Interface replacements in a minibinder against Campylobacter jejuni Cj1642

The target is the nucleoid-associated protein Cj1642 from Campylobacter jejuni subsp. jejuni serotype O:2. Its site is a largely nonpolar surface formed by helical stretches near both ends of the chain, together with the C-terminal tail.

Target sequence: MDFSKMGELLNQVQEKAKNIELELANREFSAKSGAGLVKVSANGKGEIIDVSIDDSLLEDKESLQILLISAINDVLAMVAQNRSSMANDVLGGFGGMKL

Starting minibinder, 94 residues: SVEELIRLAEGILEIGENRIEQLREIFKKHKEDYGEKDYEENFELLMAIVKALLIVVLRLAYGDRVDKQIEKVYEIFKKELKKKFDAVIEEVKN

In silico complex, binder last:
């Protein structure tokens, strides 16, 4: 039995955990609403990093609120989907490894 | 969703089960080289790997709010994997 190989695997999982935050921060997602009148961007950690609003909405508060909520919810769904995809990738990577 | 959480956790259980099958062949081949302390240390290290995977995978998907669920799943998996591991050790000894 090679105990050093199991220790190495544990170290690999722990190193993956350390790198995940950086990988998430380096991913970017955006969603549009109102045919592009509103665009919201977020990183993989779910932090909103940019909001773009067409000037035509600045006199229509109710439409702006609706389109912002729509774009924000969409970009947050993209972030959640990416986090789930990355979790499945980690699982698949270690599922295929020989211990 | 609850279904996705269960699927991710079951994937980790399968990794643990597959490792126990690999250990079966290793322990059979080198039976005289291993004692009870080695069996215990291998199971403990396996469970450390399972716990680390549960933390990484489930926190990545759901954040910190699943920590209580992670502990409950870990205890369930420990019981399941211990049963399989003990059966392998009995088989190797016989």
């Amino acid at each position: 039995m090679d105990f050093s190989k199991m220790g190495e695997l544990l170290n690999q999982v722990q190193e993956k955990a350390k790198n995940i935050e950086l990988e998430l921060a380096n991913r970017e997602f955006s969603a549009k609403s109102g045919a592009g009148l509103v665009k919201v961007s977020a990183n993989g950690k779910g932090e909103i990093i940019d909001v773009s609003i067409d000037d035509s909405l600045l006199e229509d508060k109710e439409s702006l609120q609706i389109l912002l909520i729509s774009a924000i919810n969409d970009v947050l769904a993209m972030v959640a989907q990416n986090r789930s995809s990355m979790a499945n990738d980690v699982l698949g990577g270690f599922g295929g490894m020989k211990l | 969703s609850v279904e996705e959480l269960i699927r991710l956790a079951e994937g980790i259980l399968e990794i643990g089960e597959n490792r126990i099958e690999q250990l079966r062949e290793i322990f059979k081949k080198h039976k005289e080289d291993y004692g009870e302390k080695d069996y215990e240390e291998n199971f403990e290290l396996l469970m450390a790997i399972v716990k680390a995977l549960l933390i990484v995978v489930l926190r990545l998907a759901y954040g910190d709010r699943v920590d209580k669920q992670i502990e409950k799943v870990y205890e369930i998996f420990k019981k399941e994997l211990k049963k399989k591991f003990d059966a392998v050790i009995e088989e190797v000894k016989n």

Binder helix 2 runs along target residues F3 to L24 and also meets target R83 to F94. Binder helix 1 lies mainly against the target's C-terminal region, from S84 to L99. All structures and binding effects described here come from computation, not from measurement. Each mutant is made from, and compared with, the best design so far, and every replacement is in the binder.

Mutant 1. L53I and L60Q together have a negative predicted effect. In the starting binder, L53 contacts target V13 and F94, while L60 sits among target I20, L24, M86 and A87. The mutant cannot be placed reliably on the target. A polar amide may suit the nonpolar surroundings of position 60 poorly, but the two replacements cannot be judged separately.

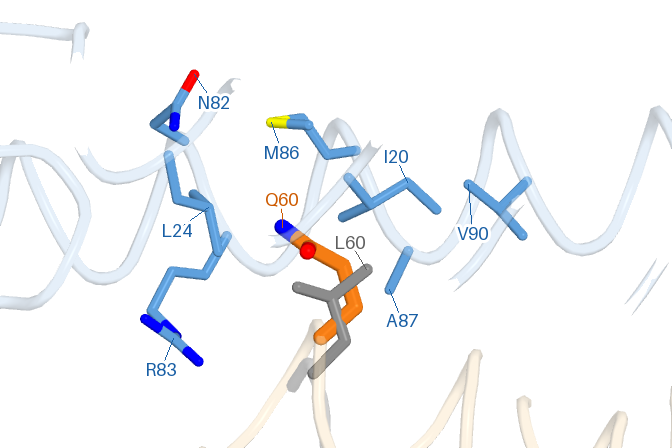
L60Q is shown among target I20, L24, M86 and A87, with the old side chain gray, the new one orange and target residues blue. Each close-up shows one of several predicted models, with close polar atoms joined by dashes; the discussion ignores those that don't recur across predictions.

Mutant 2. With L53Y alone, the modelled interaction gets weaker. The new contacts are uncertain because no dependable complex emerges. Tyrosine's larger ring and its hydroxyl plausibly fit less well than leucine against target V13 and F94.

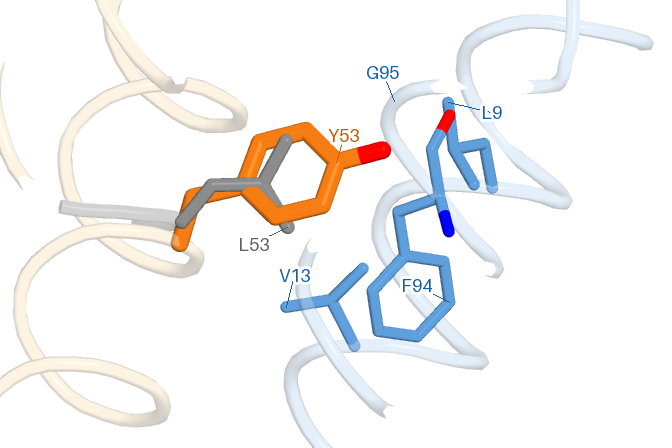
L53Y is shown with target L9, V13, F94 and G95.

Mutant 3. The predicted effect of V57E is strongly negative. The original valine, on helix 2, rests against target A87 and V90, and the mutant has no well-defined binding mode. Neither target side chain can compensate a charge, so the cost of burying a carboxylate is a likely cause.

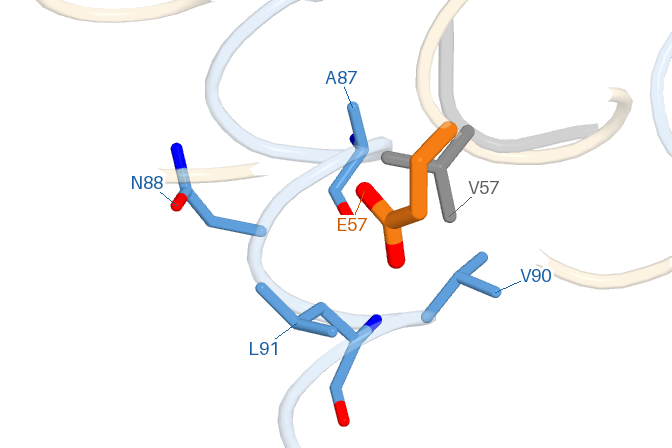
V57E is overlaid on the earlier design's pose beside target A87, V90 and L91.

Mutant 4. Combining I49S with L53Y weakens the modelled interaction. Binder I49 originally meets target M6, L9 and L10, a nonpolar patch that a small, polar serine would probably cover poorly. However, the mutant's placement is uncertain and L53Y is unfavorable by itself, so the serine's share is unknown. The starting design remains the best so far.

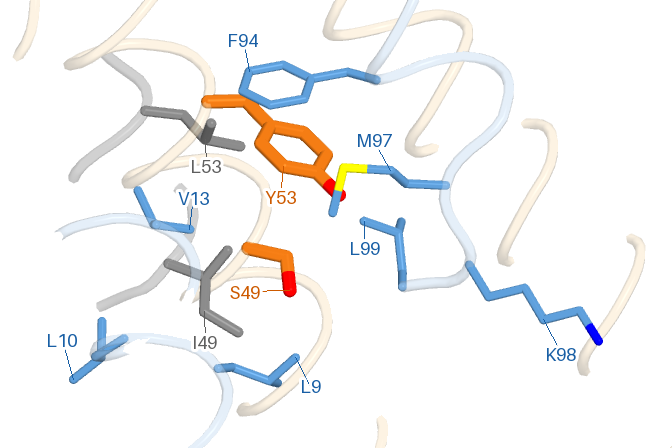
I49S and L53Y appear with target L9, L10, V13 and F94.

Mutant 5. V56L makes the modelled interaction much stronger. Valine at this helix 2 position reaches only target A17, whereas leucine also reaches target V13, K16 and V90. The longer side chain appears to fill space between the target's N-terminal and C-terminal helices. Farther along the helix, binder E41 and L45 gain contact with target F3. V56L is carried forward.

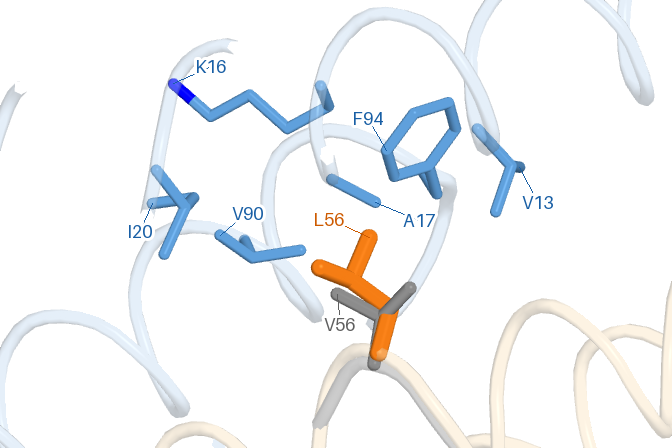
V56L is shown among target V13, K16, A17 and V90.

Mutant 6. L56P has a strongly negative predicted effect. No reliable complex shows what becomes of leucine's contacts with target V13, K16, A17 and V90. Proline has less reach and lacks the backbone NH needed for helical hydrogen bonding, so it probably leaves a gap and distorts helix 2.

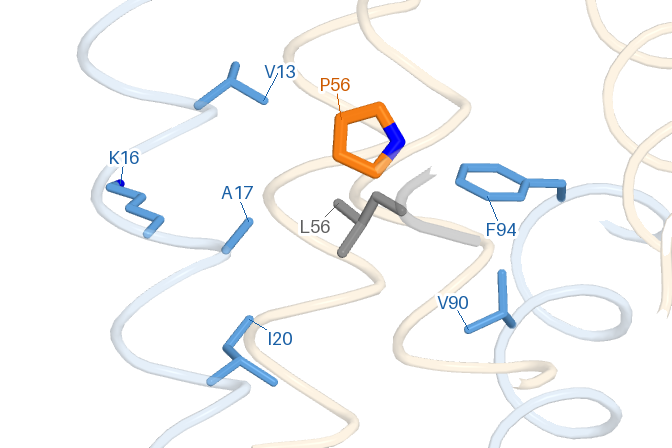
L56P appears beside target V13, K16, A17 and V90.

Mutant 7. With A61W, the modelled interaction gets much weaker. The alanine, near the end of helix 2, only grazes target R83 and A87, and the mutant's position on the target is unresolved. Light contact need not mean spare room, and an indole ring may simply be too large here.

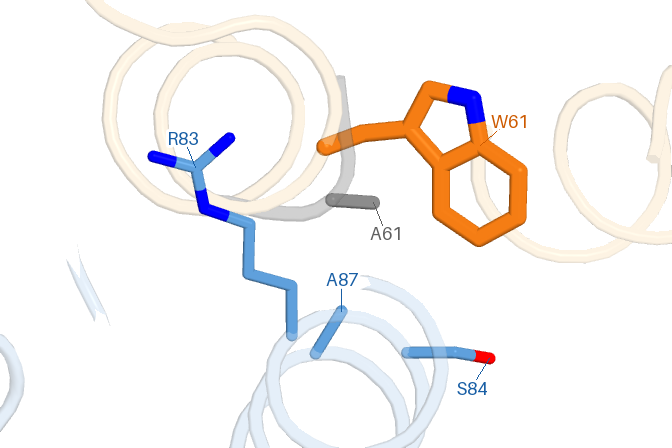
A61W is shown near target R83, S84 and A87.

Mutant 8. For E4I with L60E, the predicted effect is strongly negative. Isoleucine cannot reproduce the hydrogen bond from binder E4, on helix 1, to target S84. Glutamate at position 60 would bring a charge into the pocket of target I20, L24, M86 and A87. That seems the greater cost, although the replacements are not separated and the mutant's geometry is uncertain.

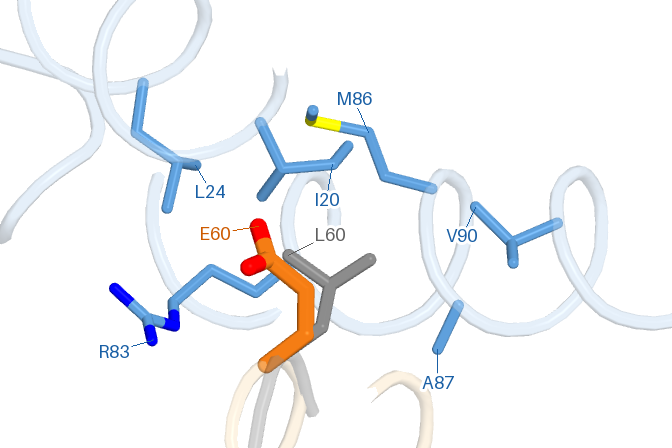
L60E is overlaid on the earlier design's pose among target I20, L24, M86 and A87.

Mutant 9. L60W alone greatly weakens the modelled interaction. Leucine occupies the pocket of target I20, L24, M86 and A87 while its backbone hydrogen-bonds to target R83. The mutant yields no trustworthy arrangement. Since tryptophan is also hydrophobic, the pocket appears to select for size and shape as well.

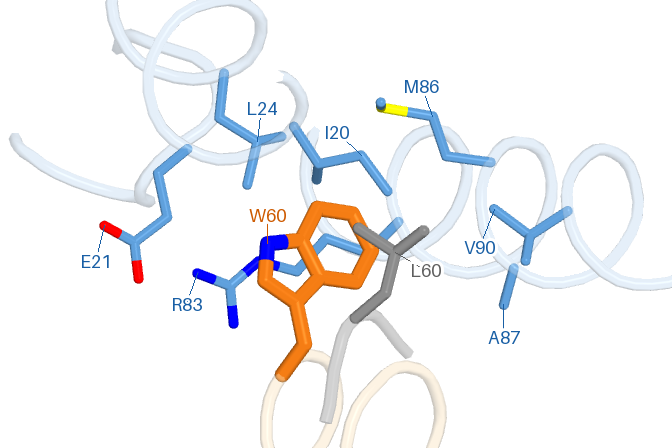
L60W appears with target I20, L24, R83 and M86.

Mutant 10. The predicted effect of R59W is negative. This helix 2 residue keeps its backbone hydrogen bond to target R83, and the tryptophan adds contact with target L24. These contacts do not explain the decline.

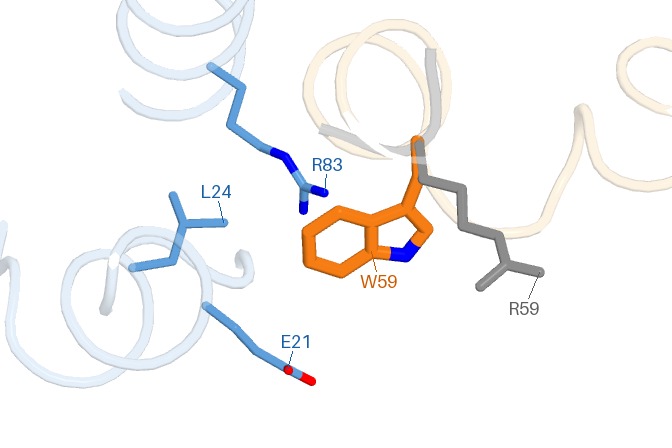
R59W is shown beside target E21, L24 and R83.

Mutant 11. L56F gives a weaker modelled interaction. Phenylalanine retains leucine's contacts with target V13, K16, A17 and V90 and extends to target I20, so touching more residues is not sufficient. The variants at position 56 suggest a space that valine underfills and that a rigid aromatic ring fits less comfortably than leucine.

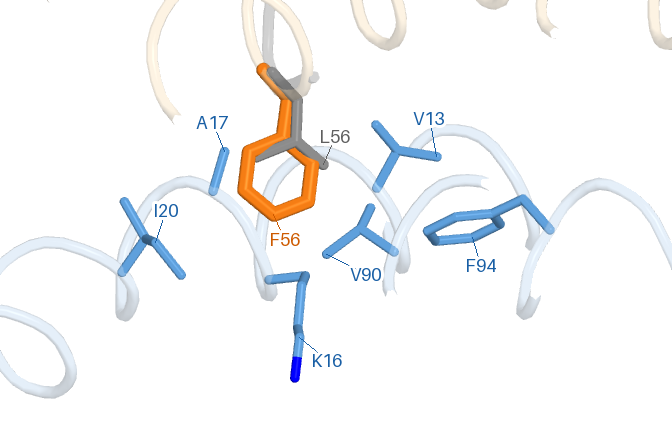
L56F is shown among target V13, K16, A17, I20 and V90.

Mutant 12. E41K and N42L together have a positive predicted effect. Both helix 2 positions contact target F3 before and after replacement. On helix 1, binder R19 gains hydrogen bonds to the backbone of target F94 and M97, and binder Q22 to that of target L99. Leucine may suit the phenyl ring better than asparagine, and lysine may be more compatible with nearby target D2, but neither can be credited alone. Both are carried forward.

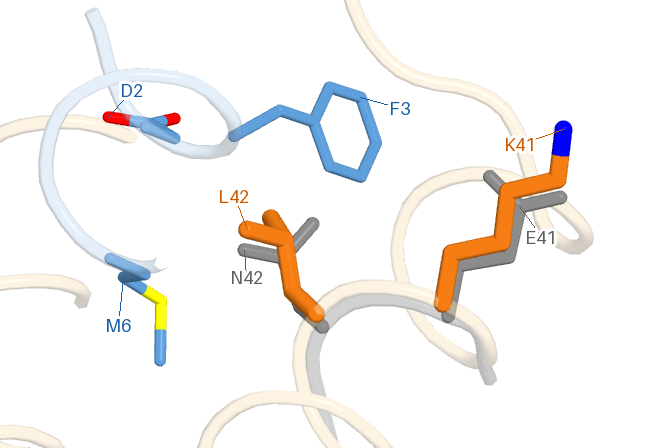
E41K and N42L appear with target D2, F3 and M6.

Mutant 13. E4K leaves the modelled interaction about the same. Glutamate's hydrogen bond to target S84 gives way to a glancing contact from lysine. Tolerance of this charge reversal suggests that the bond contributes little. The replacement is not retained.

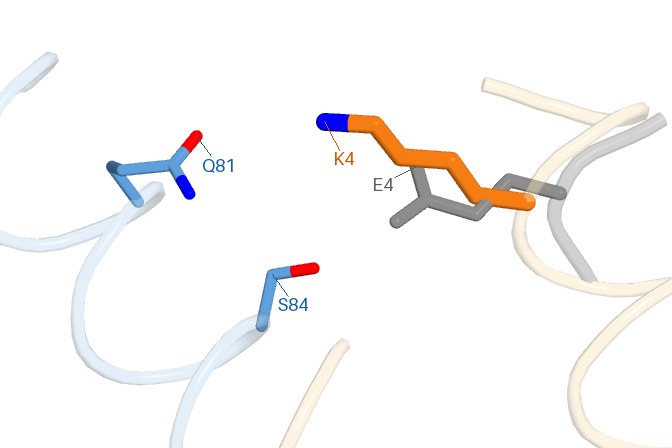
E4K is shown near target Q81 and S84.

Mutant 14. The predicted effect of L42H is roughly neutral. Histidine still lies against target F3. Elsewhere, binder R19 gains contact with target M1, while binder L23, L46 and V57 lose contact with target L99, M6 and V90, respectively. Position 42 apparently accepts a polar ring as well as an aliphatic chain, and leucine stays.

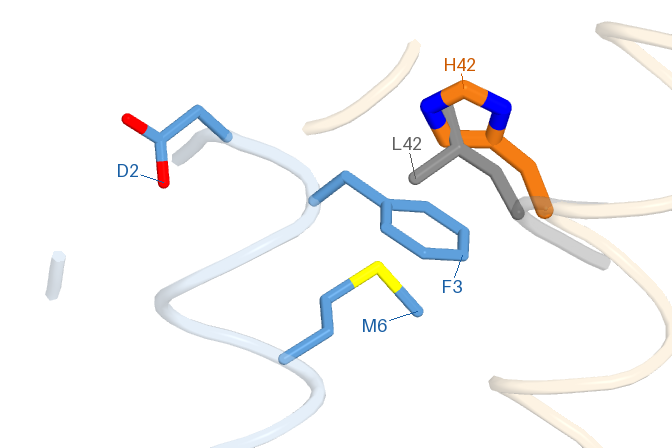
L42H appears beside target D2, F3 and M6.

Mutant 15. With I26R, the modelled interaction is essentially unchanged. This helix 1 position trades contact with target M1 for contact and a salt bridge with target D2. The arginine also approaches the positively charged target K5, and binder L23 loses contact with target L99, so gains and losses may cancel. Isoleucine is kept.

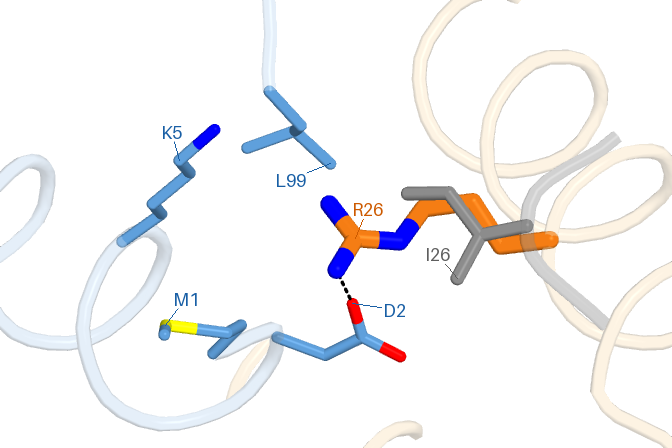
I26R is shown with target M1, D2, K5 and L99.

Mutant 16. L45R with L60Y produces a much weaker modelled interaction. Binder L45 normally touches target M6, where arginine would put a charge against a nonpolar side chain. Tyrosine may crowd the pocket around position 60, as proposed for tryptophan. The complex cannot be modelled with confidence, and either replacement or both could be responsible.

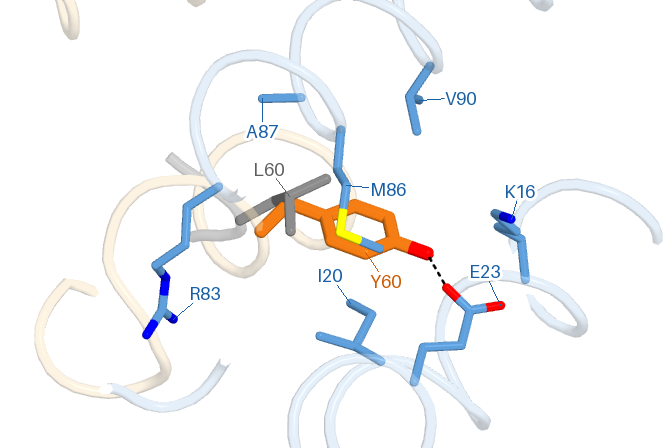
L60Y appears among target I20, R83, M86 and A87.

Mutant 17. F27L and I49L have little net predicted effect. Binder position 27 has no persistent target contact with either side chain. At position 49, leucine keeps target L9 but loses target M6 and L10. Binder Y34 gains contact with target M1, binder A48 loses target L10, and binder R19 loses its bond to the backbone of target F94. A similarly sized aliphatic residue seems tolerable at position 49, but neither replacement is kept.

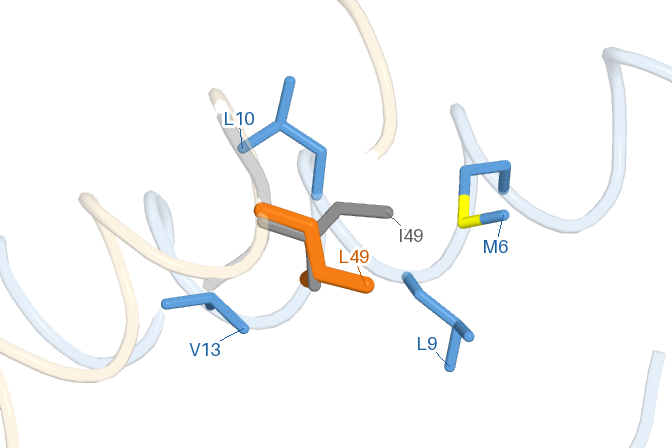
I49L is shown beside target M6, L9, L10 and V13.

Mutant 18. For G63L, the predicted effect is strongly negative. Glycine, in the loop after helix 2, only brushes target R83, whereas leucine makes fuller contact. Binder L8 and V57 gain target L91 and binder L56 gains target I20, while binder I15 loses target F94. These changes do not readily explain so large a decline. The loop may need a backbone conformation that glycine adopts more easily.

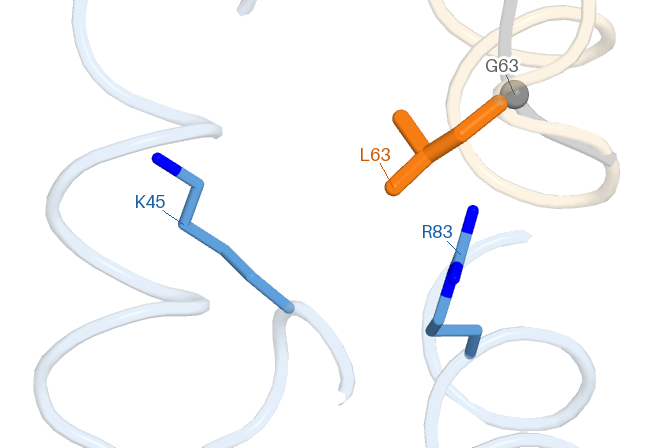
G63L appears with target K45 and R83.

Mutant 19. R19L strengthens the modelled interaction. Arginine at this helix 1 position touches target M97 and L99 and hydrogen-bonds to the backbone of target F94 and M97, while leucine keeps only the L99 contact. Nearby, binder Q22 gains a hydrogen bond to the backbone of target M97, and binder L23 and I26 gain target M6 and L99, respectively. Binder V57 loses target V90. A smaller, uncharged side chain may let the target's tail settle more favorably along helix 1. R19L is retained.

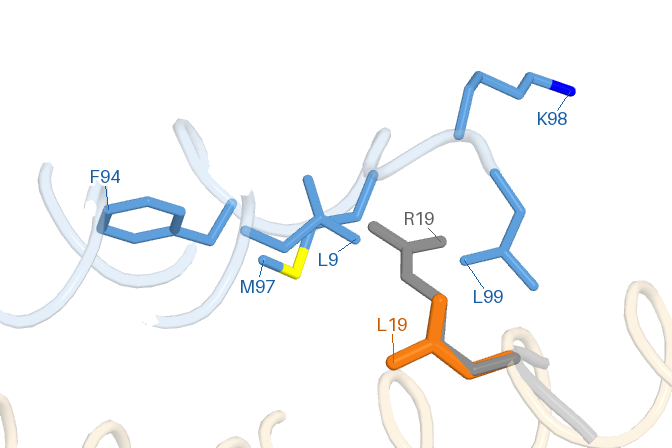
R19L is shown with target F94, M97, K98 and L99.

The best design overall is mutant 19, which carries R19L, E41K, N42L and V56L. Its modelled interaction is much stronger than that of the starting design, and its interface is predicted with confidence.

Final sequence: SVEELIRLAEGILEIGENLIEQLREIFKKHKEDYGEKDYEKLFELLMAIVKALLILVLRLAYGDRVDKQIEKVYEIFKKELKKKFDAVIEEVKN

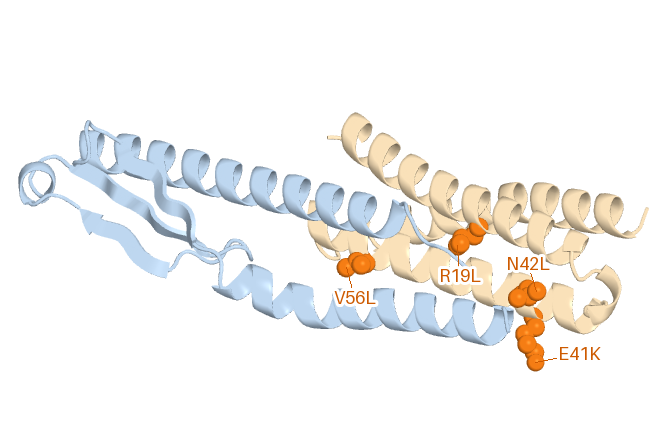
The whole final complex is shown with the target pale blue, the binder pale orange and the side chains that differ from the start as orange spheres.

For this target, the predictions favor a binder helix with a closely fitted aliphatic face. Leucine is the preferred residue tested at binder position 56, where it spans target K16, A17 and V90, and at position 60, in the pocket of target I20, L24, M86 and A87. Binder L53 against target V13 and F94, binder V57 against target A87, and isoleucine or leucine at position 49 continue this face. Near target F3, the binder pair K41 and L42 is favored, with histidine also tolerated at 42. Along the target's tail, the predictions prefer leucine to arginine at binder position 19, with binder Q22 bonding to the target backbone. Binder positions 4 and 26 tolerate a positive charge without predicted benefit.

The predictions disfavor aromatic residues at binder positions 53, 56, 59, 60 and 61, proline at 56, glutamate at 57 and leucine in place of the loop glycine at 63. Polar or charged residues at 45, 49 and 60 appear only in unfavorable double mutants, so the case against them is less direct. Overall, the models favor nonpolar side chains sized to the available space over bulk that merely adds contacts.